Side-chain replacements in a nanobody against NapD

The target was the chaperone NapD from Psychromonas.

Target sequence: MKEEELHVSSLIVHVKSEQILDLTNSIKTMPRAELVTVTEHGKAIVIIEAANQRQIMECIDQINDIDGVVHTSLVYHEFEKSTQNNSEEIQ

Starting nanobody (VHH), numbered sequentially along the chain: QVQLVETGGGLVQTGGSLRLSCKASGRPFNIISWGWFRQAPGKERDFVAKIIVAFSRLTYADSVKGRFTISRDNASNMVYLLMNNLKPEDTAVYYCAALVVLFEDGDIEGIDDYWGQGTQVTVSS

A model of the two together, with the target as the first chain:
Amino acid sequence: MKEEELHVSSLIVHVKSEQILDLTNSIKTMPRAELVTVTEHGKAIVIIEAANQRQIMECIDQINDIDGVVHTSLVYHEFEKSTQNNSEEIQ
Amino acid sequence: QVQLVETGGGLVQTGGSLRLSCKASGRPFNIISWGWFRQAPGKERDFVAKIIVAFSRLTYADSVKGRFTISRDNASNMVYLLMNNLKPEDTAVYYCAALVVLFEDGDIEGIDDYWGQGTQVTVSS
């Protein structure tokens, strides 16, 4: 049996107010991402779960490419292996 | 401010069971994840169990798999830890933790983590 990693990242996503629905629908098509909440002011919290850091970054790039997304900020990142957990806060 | 308060700790015999509870309350927030941790005297704080709400992902430390069960009640902002078949080595202060989205004036302010004060679990021979 191989040891596996699970990386979890929390993002703040800034989207133009008129494209909040488009963001929501786009996130639903992304298997590694879930929308936690979004406000009428165009801020959203998205959580990404992937096997490694590269997949996290690929998902962030996909989110950045969604029409209407202005900016994303990685706020929190952690990973764990099958026998241990690590938590890490990213500024 | 968000506050986490643990209850349900105590003294129990080897092989016994306890159920810990933790309630989050305070300023407006949404829960991203819940965690249980423990710290035995003279040791570092160890991970016990975690749940990531959006993915419904449950994770356990190897030392507690099959004996402990984490669960939550979203409506009440509660997380639980059911501890069965307790052993003396489970003796520790158990801490509840949560990663949350904070809101101010109806908008997202940020993400932060909060910890409870801890509850003592003592397992006697």
């Amino acid at each position: 049996m191989k040891e596996e990693e699970l990386h979890v990242s929390s993002l703040i996503v800034h989207v133009k107010s008129e494209q909040i629905l488009d963001l929501t629908n786009s996130i639903k098509t992304m298997p590694r991402a879930e929308l936690v909440t979004v406000t009428e002011h165009g801020k959203a919290i998205v959580i990404i779960e992937a096997a490694n850091q590269r997949q996290i970054m690929e998902c962030i790039d996909q989110i950045n490419d969604i029409d209407g997304v202005v900016h994303t900020s990685l706020v929190y990142h952690e990973f764990e292996k099958s026998t241990q957990n690590n938590s890490e806060e990213i500024q | 401010q968000v506050q986490l308060v643990e209850t349900g700790g105590g003294l129990v015999q080897t092989g016994g069971s306890l159920r810990l509870s933790c309630k989050a309350s305070g300023r407006p927030f949404n829960i991203i994840s819940w965690g249980w941790f423990r710290q035995a005297p003279g040791k570092e704080r160890d991970f016990v169990a975690k749940i990531i709400v959006a993915f419904s992902r449950l994770t356990y430390a190897d030392s507690v798999k099959g004996r402990f069960t984490i669960s939550r009640d979203n409506a009440s902002n509660m997380v639980y830890l059911l501890m069965n078949n307790l052993k003396p080595e489970d003796t520790a202060v158990y801490y509840c933790a949560a990663l949350v989205v904070l809101f101010e004036d109806g908008d997202i302010e940020g993400i932060d983590d909060y910890w409870g004060q801890g509850t003592q679990v003592t397992v006697s021979s």

All structures and effects described here came from computation, and none was measured experimentally.

The first mutant, D107Y with I108F in CDR3, was predicted to bind far worse than the starting design, which remained the incumbent (the best design so far). Binder D107 had hydrogen-bonded to target T39 and rested against H41, while binder I108 lay among target T37, T39, K43, A44 and I45. The mutant could not be placed reliably on NapD. Two aromatic rings may have been too bulky for this patch.

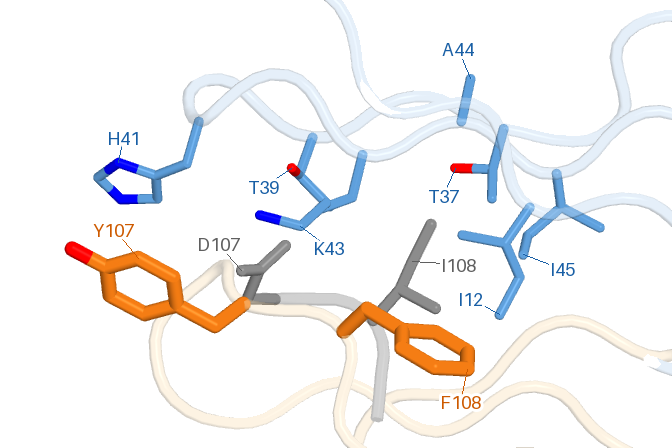
D107Y and I108F, with old side chains in gray, new ones in orange and target residues, including T39, H41, K43 and I45, in blue. These views use one predicted model apiece and draw its polar contacts as dashes; only those that persist from model to model count as bonds in the text.

With I32F in CDR1 and D107L in CDR3, computed binding went down sharply. Binder I32 had only grazed target S10, I45 and I47, and leucine could not reproduce the hydrogen bond from D107 to target T39. No dependable binding mode emerged, so crowding by the ring and loss of the polar contact were only possible explanations.

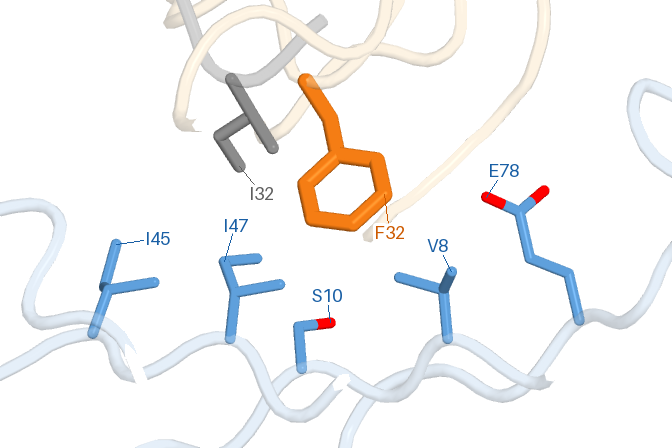
I32F beside target V8, S10, I45, I47 and E78.

Pairing I52G in CDR2 with F103L in CDR3 was computed to be unfavorable. Binder I52 had packed against target V8, and F103 against target T37, but neither smaller residue held a contact. The nanobody shifted, reaching target F79 while binder L99 left target Y76 and T59 left target E80. The loss of nonpolar bulk probably loosened the fit against the target's strands.

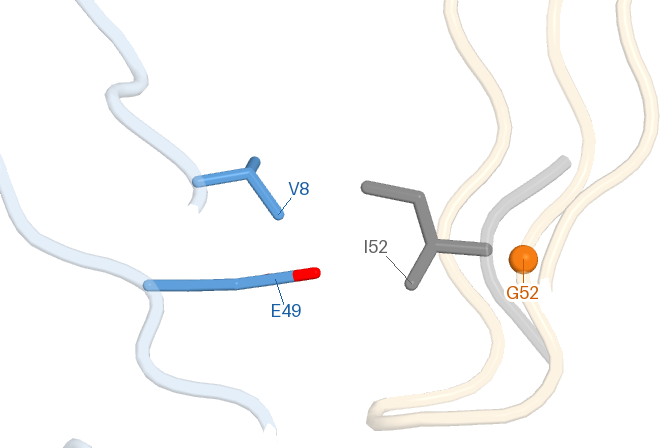
I52G with target V8 and E49.

The CDR3 replacements G106L and G110E were predicted to destabilize the complex. L106 stayed at the fringe of target T39 and H41, as the glycine had, and E110 found no lasting partner. The binder moved, and its F103 came away from target T37. The glycines may have served the shape of the loop, since glycine allows backbone angles that other residues resist.

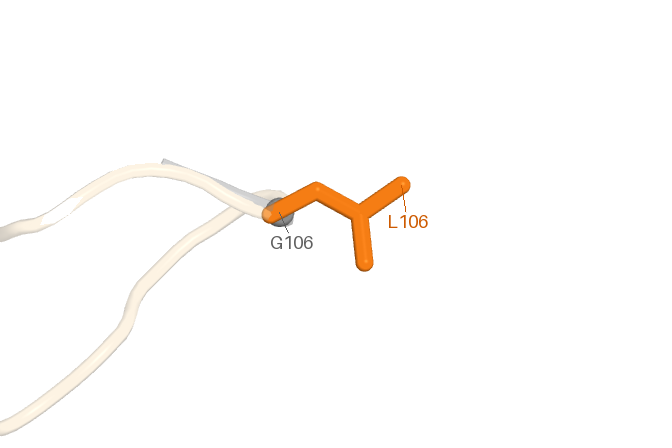
G106L, with no target residue near enough to be shown.

A mutant carrying L99Y and G110Y, both in CDR3, was predicted to bind more weakly. Binder position 99 exchanged its packing against target Y76 for H77 and F79, while Y110 made no consistent contact. In the altered pose, binder T59 lost target E80 and F103 lost target T37, so the rings seemed to displace contacts more than add to them.

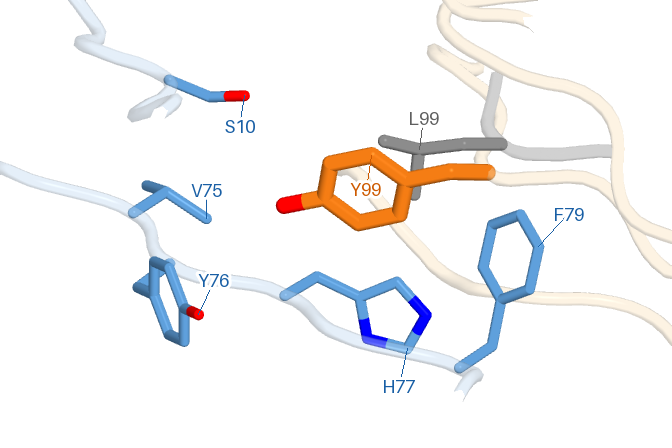
L99Y among target V75, Y76, H77 and F79.

Computed binding went up with S56G and R57T in CDR2, and this mutant became the incumbent. Binder R57 had formed a salt bridge with target E49. The shorter threonine hydrogen-bonded to that glutamate and packed against it, and a change in pose brought framework F47 onto target E80. Position 56 had no stable contact before or after. A compact polar residue may have let the loop sit closer, although the glycine could also have helped.

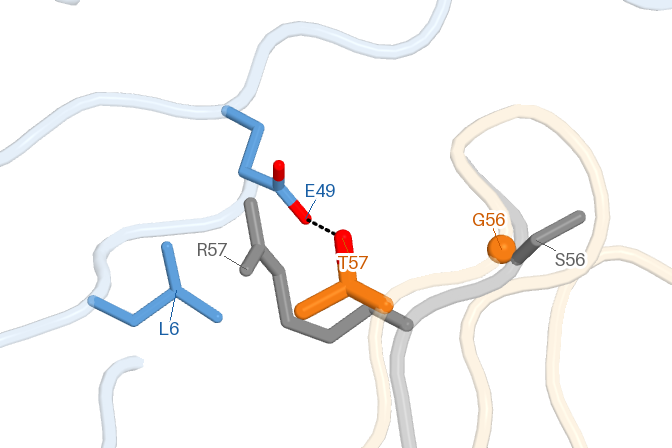
R57T and S56G near target L6 and E49.

Introducing I32P in CDR1 and F55V in CDR2 was predicted to destabilize the complex relative to the new incumbent. The ring of binder F55 had spanned target R32, A33, E34, I47 and E49, whereas valine reached only E34. Binder P32 kept target I47 and added V36, but the nanobody shifted and lost the links from its K50 to target E78 and from its T57 to target E49. Valine was probably too small to replace the ring.

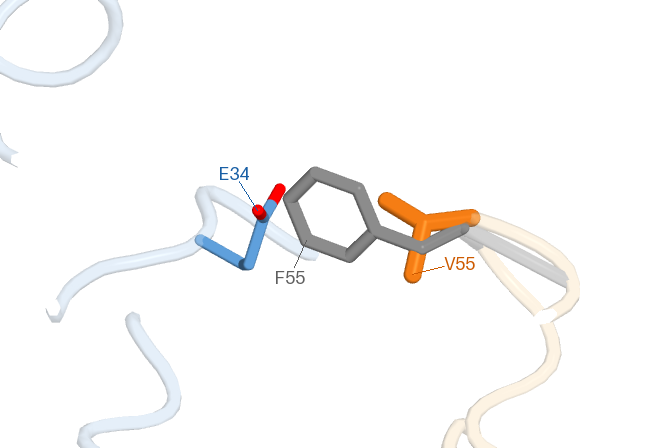
F55V beside target E34, with the old binder laid onto the new pose.

The mutant with I32L in CDR1 and D113Q in CDR3 was predicted to bind more tightly, and both replacements were carried forward. Where isoleucine had packed against target I47 alone, leucine also reached V36 and I45, covering more of this hydrophobic surface. Binder D113 had lacked a regular partner, but the longer, neutral glutamine hydrogen-bonded to target Y76. Either gain could have accounted for the result.

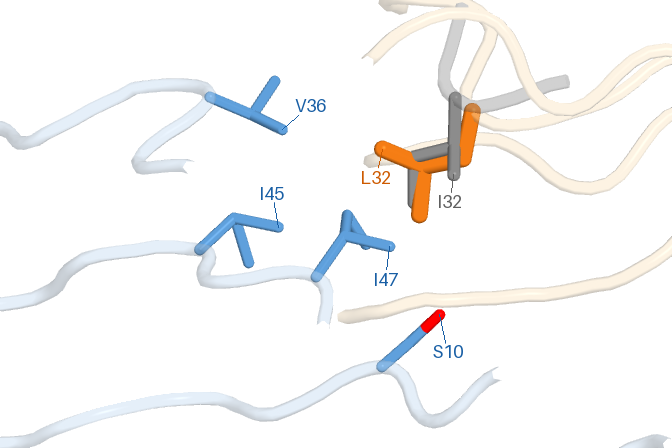
I32L with target S10, V36, I45 and I47.

L32D in CDR1 together with I108V in CDR3 was computed to be strongly unfavorable. The aspartate lost target V36 and I45 and put a charge against the nonpolar I47. Binder V108 preserved the backbone hydrogen bond to target K43 but no longer reached T39 or A44. Both replacements thinned the packing around target I45, which likely explained the large penalty.

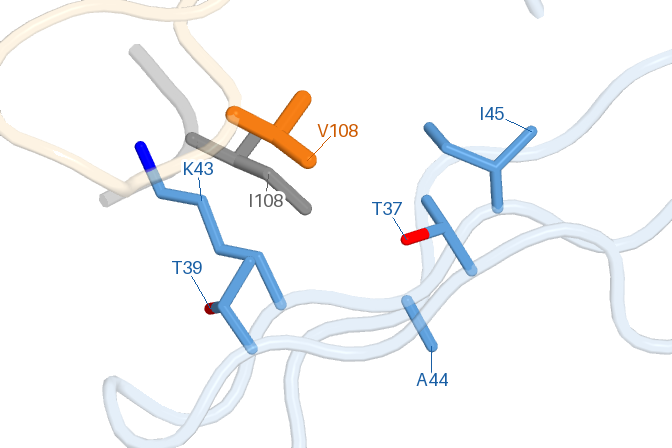
I108V among target T37, T39, K43, A44 and I45.

Computed binding went down for S33K in CDR1 combined with V101N in CDR3. The contacts did not explain this: lysine gained a hydrogen bond to target Y76 and a salt bridge with E78, and asparagine touched target I45 as valine had. One possibility was that burying a polar amide against that isoleucine cost more than the lysine returned.

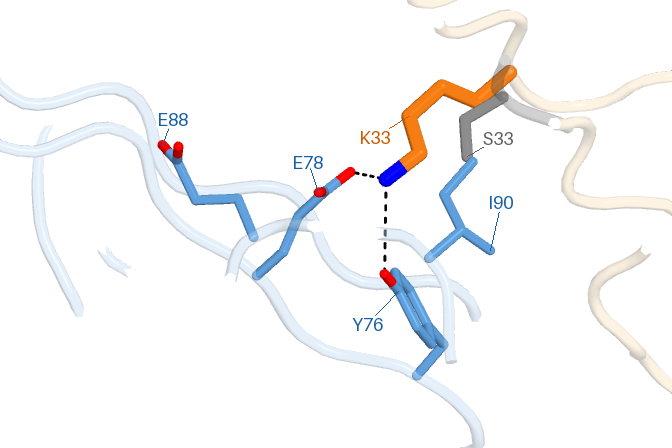
S33K with target Y76, E78, E88 and I90.

With D107Y and Q113M in CDR3, the nanobody was predicted to bind worse. In the incumbent, D107 made a hydrogen bond to target T39 and a salt bridge with K43, and tyrosine traded these for a hydrogen bond to H41. Methionine still lay against target Y76 but lacked the glutamine's hydrogen bond. Each site thus appeared to lose a well-matched polar interaction.

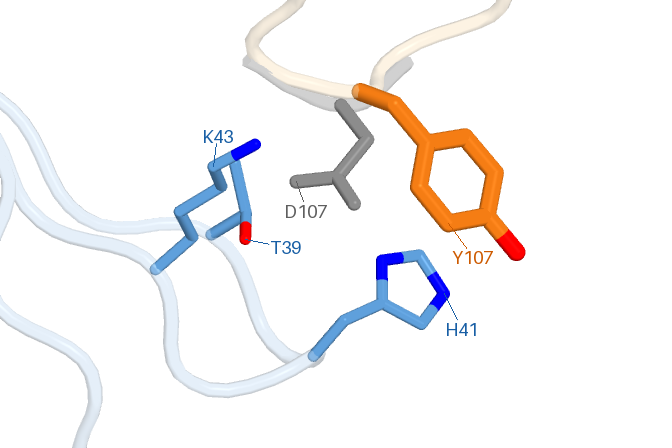
D107Y beside target T39, H41 and K43.

The pair L32I in CDR1 and G56E in CDR2 left computed binding about the same, and the incumbent was kept. Isoleucine gave up target V36 and I45, and binder position 56 lost a backbone hydrogen bond that it had acquired with target E88, while binder I108 regained target T37. This hinted that Q113 had mattered more than L32 in their earlier joint gain, though G56E blurred the comparison.

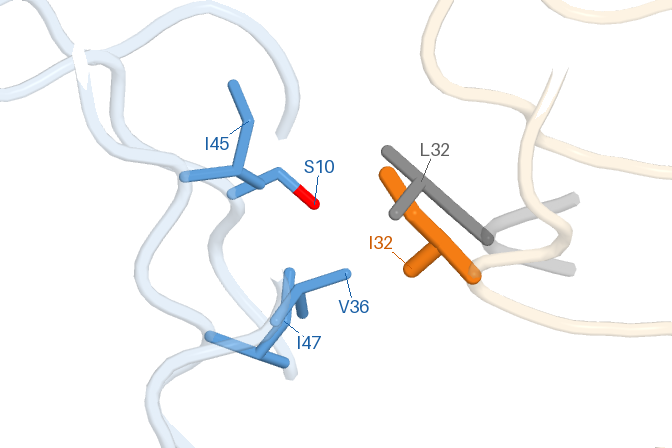
L32I with target S10, V36, I45 and I47.

F103G and I111M in CDR3 were predicted to destabilize the complex severely. Methionine retained the contacts of binder I111 with target S10, I45 and V75, and F103 had only brushed target T37. Further along the loop, however, D107 lost its hydrogen bond to target T39 and its packing against H41. The phenylalanine may have braced CDR3, but an effect of the methionine could not be excluded.

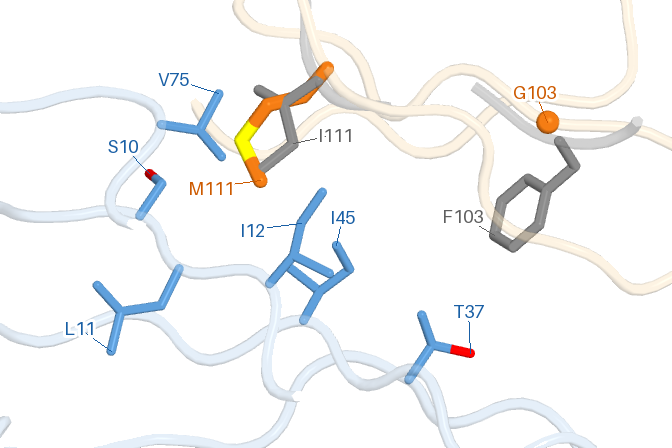
I111M and F103G with target S10, I12, T37, I45 and V75.

The CDR1 mutant N30I with S33R was predicted to bind better and took over as incumbent. Binder N30 had held no contact, whereas isoleucine packed against target T37. Serine had scarcely reached target E78, but arginine formed a salt bridge with it and a hydrogen bond to Y76. Lysine had made the same bonds in an unfavorable mutant, so the difference may have lain in the accompanying replacements or in arginine's geometry.

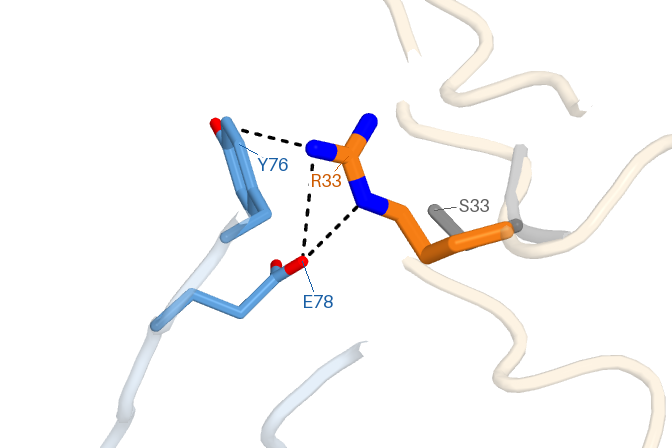
S33R beside target Y76 and E78.

For F55Y and L58K in CDR2, computed binding went down steeply. Tyrosine hydrogen-bonded to the target backbone at R32, A33, E34 and I47, but lost the phenylalanine's packing against R32 and A33. Binder position 58 did not engage the target in either form. The hydroxyl may have been costly to bury despite its bonds, or the lysine may have disturbed CDR2 indirectly.

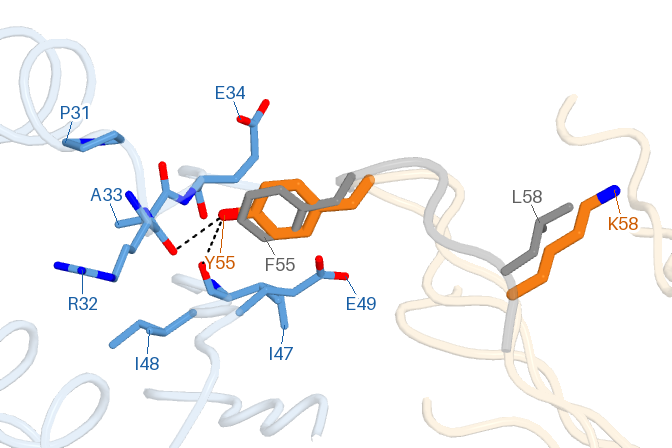
F55Y and L58K with target R32, A33, E34, I47 and E49.

The CDR2 combination of F55L and G56I was predicted to bind more weakly than the incumbent. Leucine kept target E34, I47 and E49 but fell short of R32 and A33, and the neighboring binder A54 lost its own packing. I56 added no lasting contact. As with valine, a smaller side chain seemed to underfill the site, though removing the glycine might also have strained the loop.

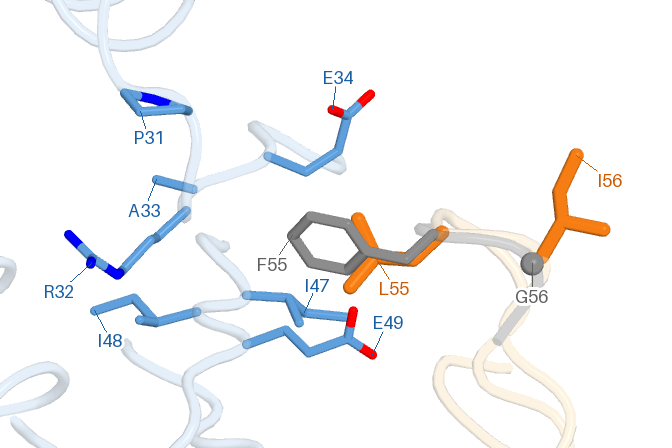
F55L and G56I with target R32, A33, E34, I47 and E49.

The best design overall carried N30I, I32L, S33R, S56G, R57T and D113Q. It was predicted to bind far better than the starting nanobody, and its interface was modelled with confidence.

Final sequence: QVQLVETGGGLVQTGGSLRLSCKASGRPFIILRWGWFRQAPGKERDFVAKIIVAFGTLTYADSVKGRFTISRDNASNMVYLLMNNLKPEDTAVYYCAALVVLFEDGDIEGIDQYWGQGTQVTVSS

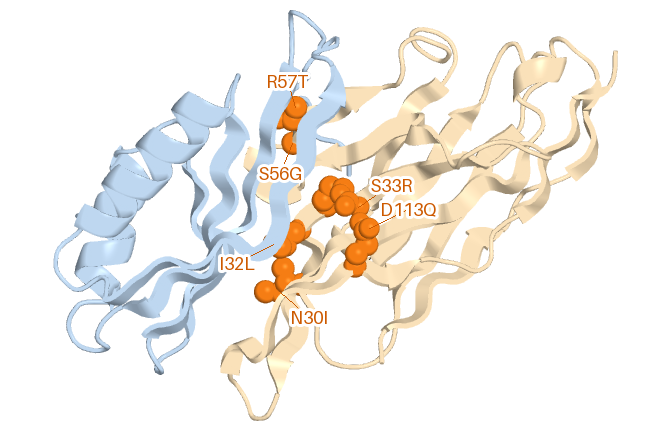
The final complex, with the target in pale blue, the binder in pale orange and side chains that differ from the start as orange spheres.

The predictions favored a binder that covered the nonpolar surface of NapD's strands with aliphatic side chains: leucine or isoleucine at 32 against target I47, I52 against target V8, and V101, I108 and I111 around target I45. Phenylalanine was preferred at binder position 55, where it alone of the residues tried packed against target R32 and A33. Around this core, the favored designs supplied matching polar groups: R33 and K50 for target E78, K50 also for E80, D107 for target T39 and K43, T57 for target E49, and Q113 for target Y76.

Because replacements came in pairs, these single-position preferences remained inferences. The predictions argued against polar or charged residues at binder positions 32 and 101, smaller residues at 52, 55, 103 and 108, and any of the tested substitutes for D107. They also disfavored mutants with aromatic rings at 32, 99 or 108, tyrosine at 55, or large side chains in place of G106 and G110.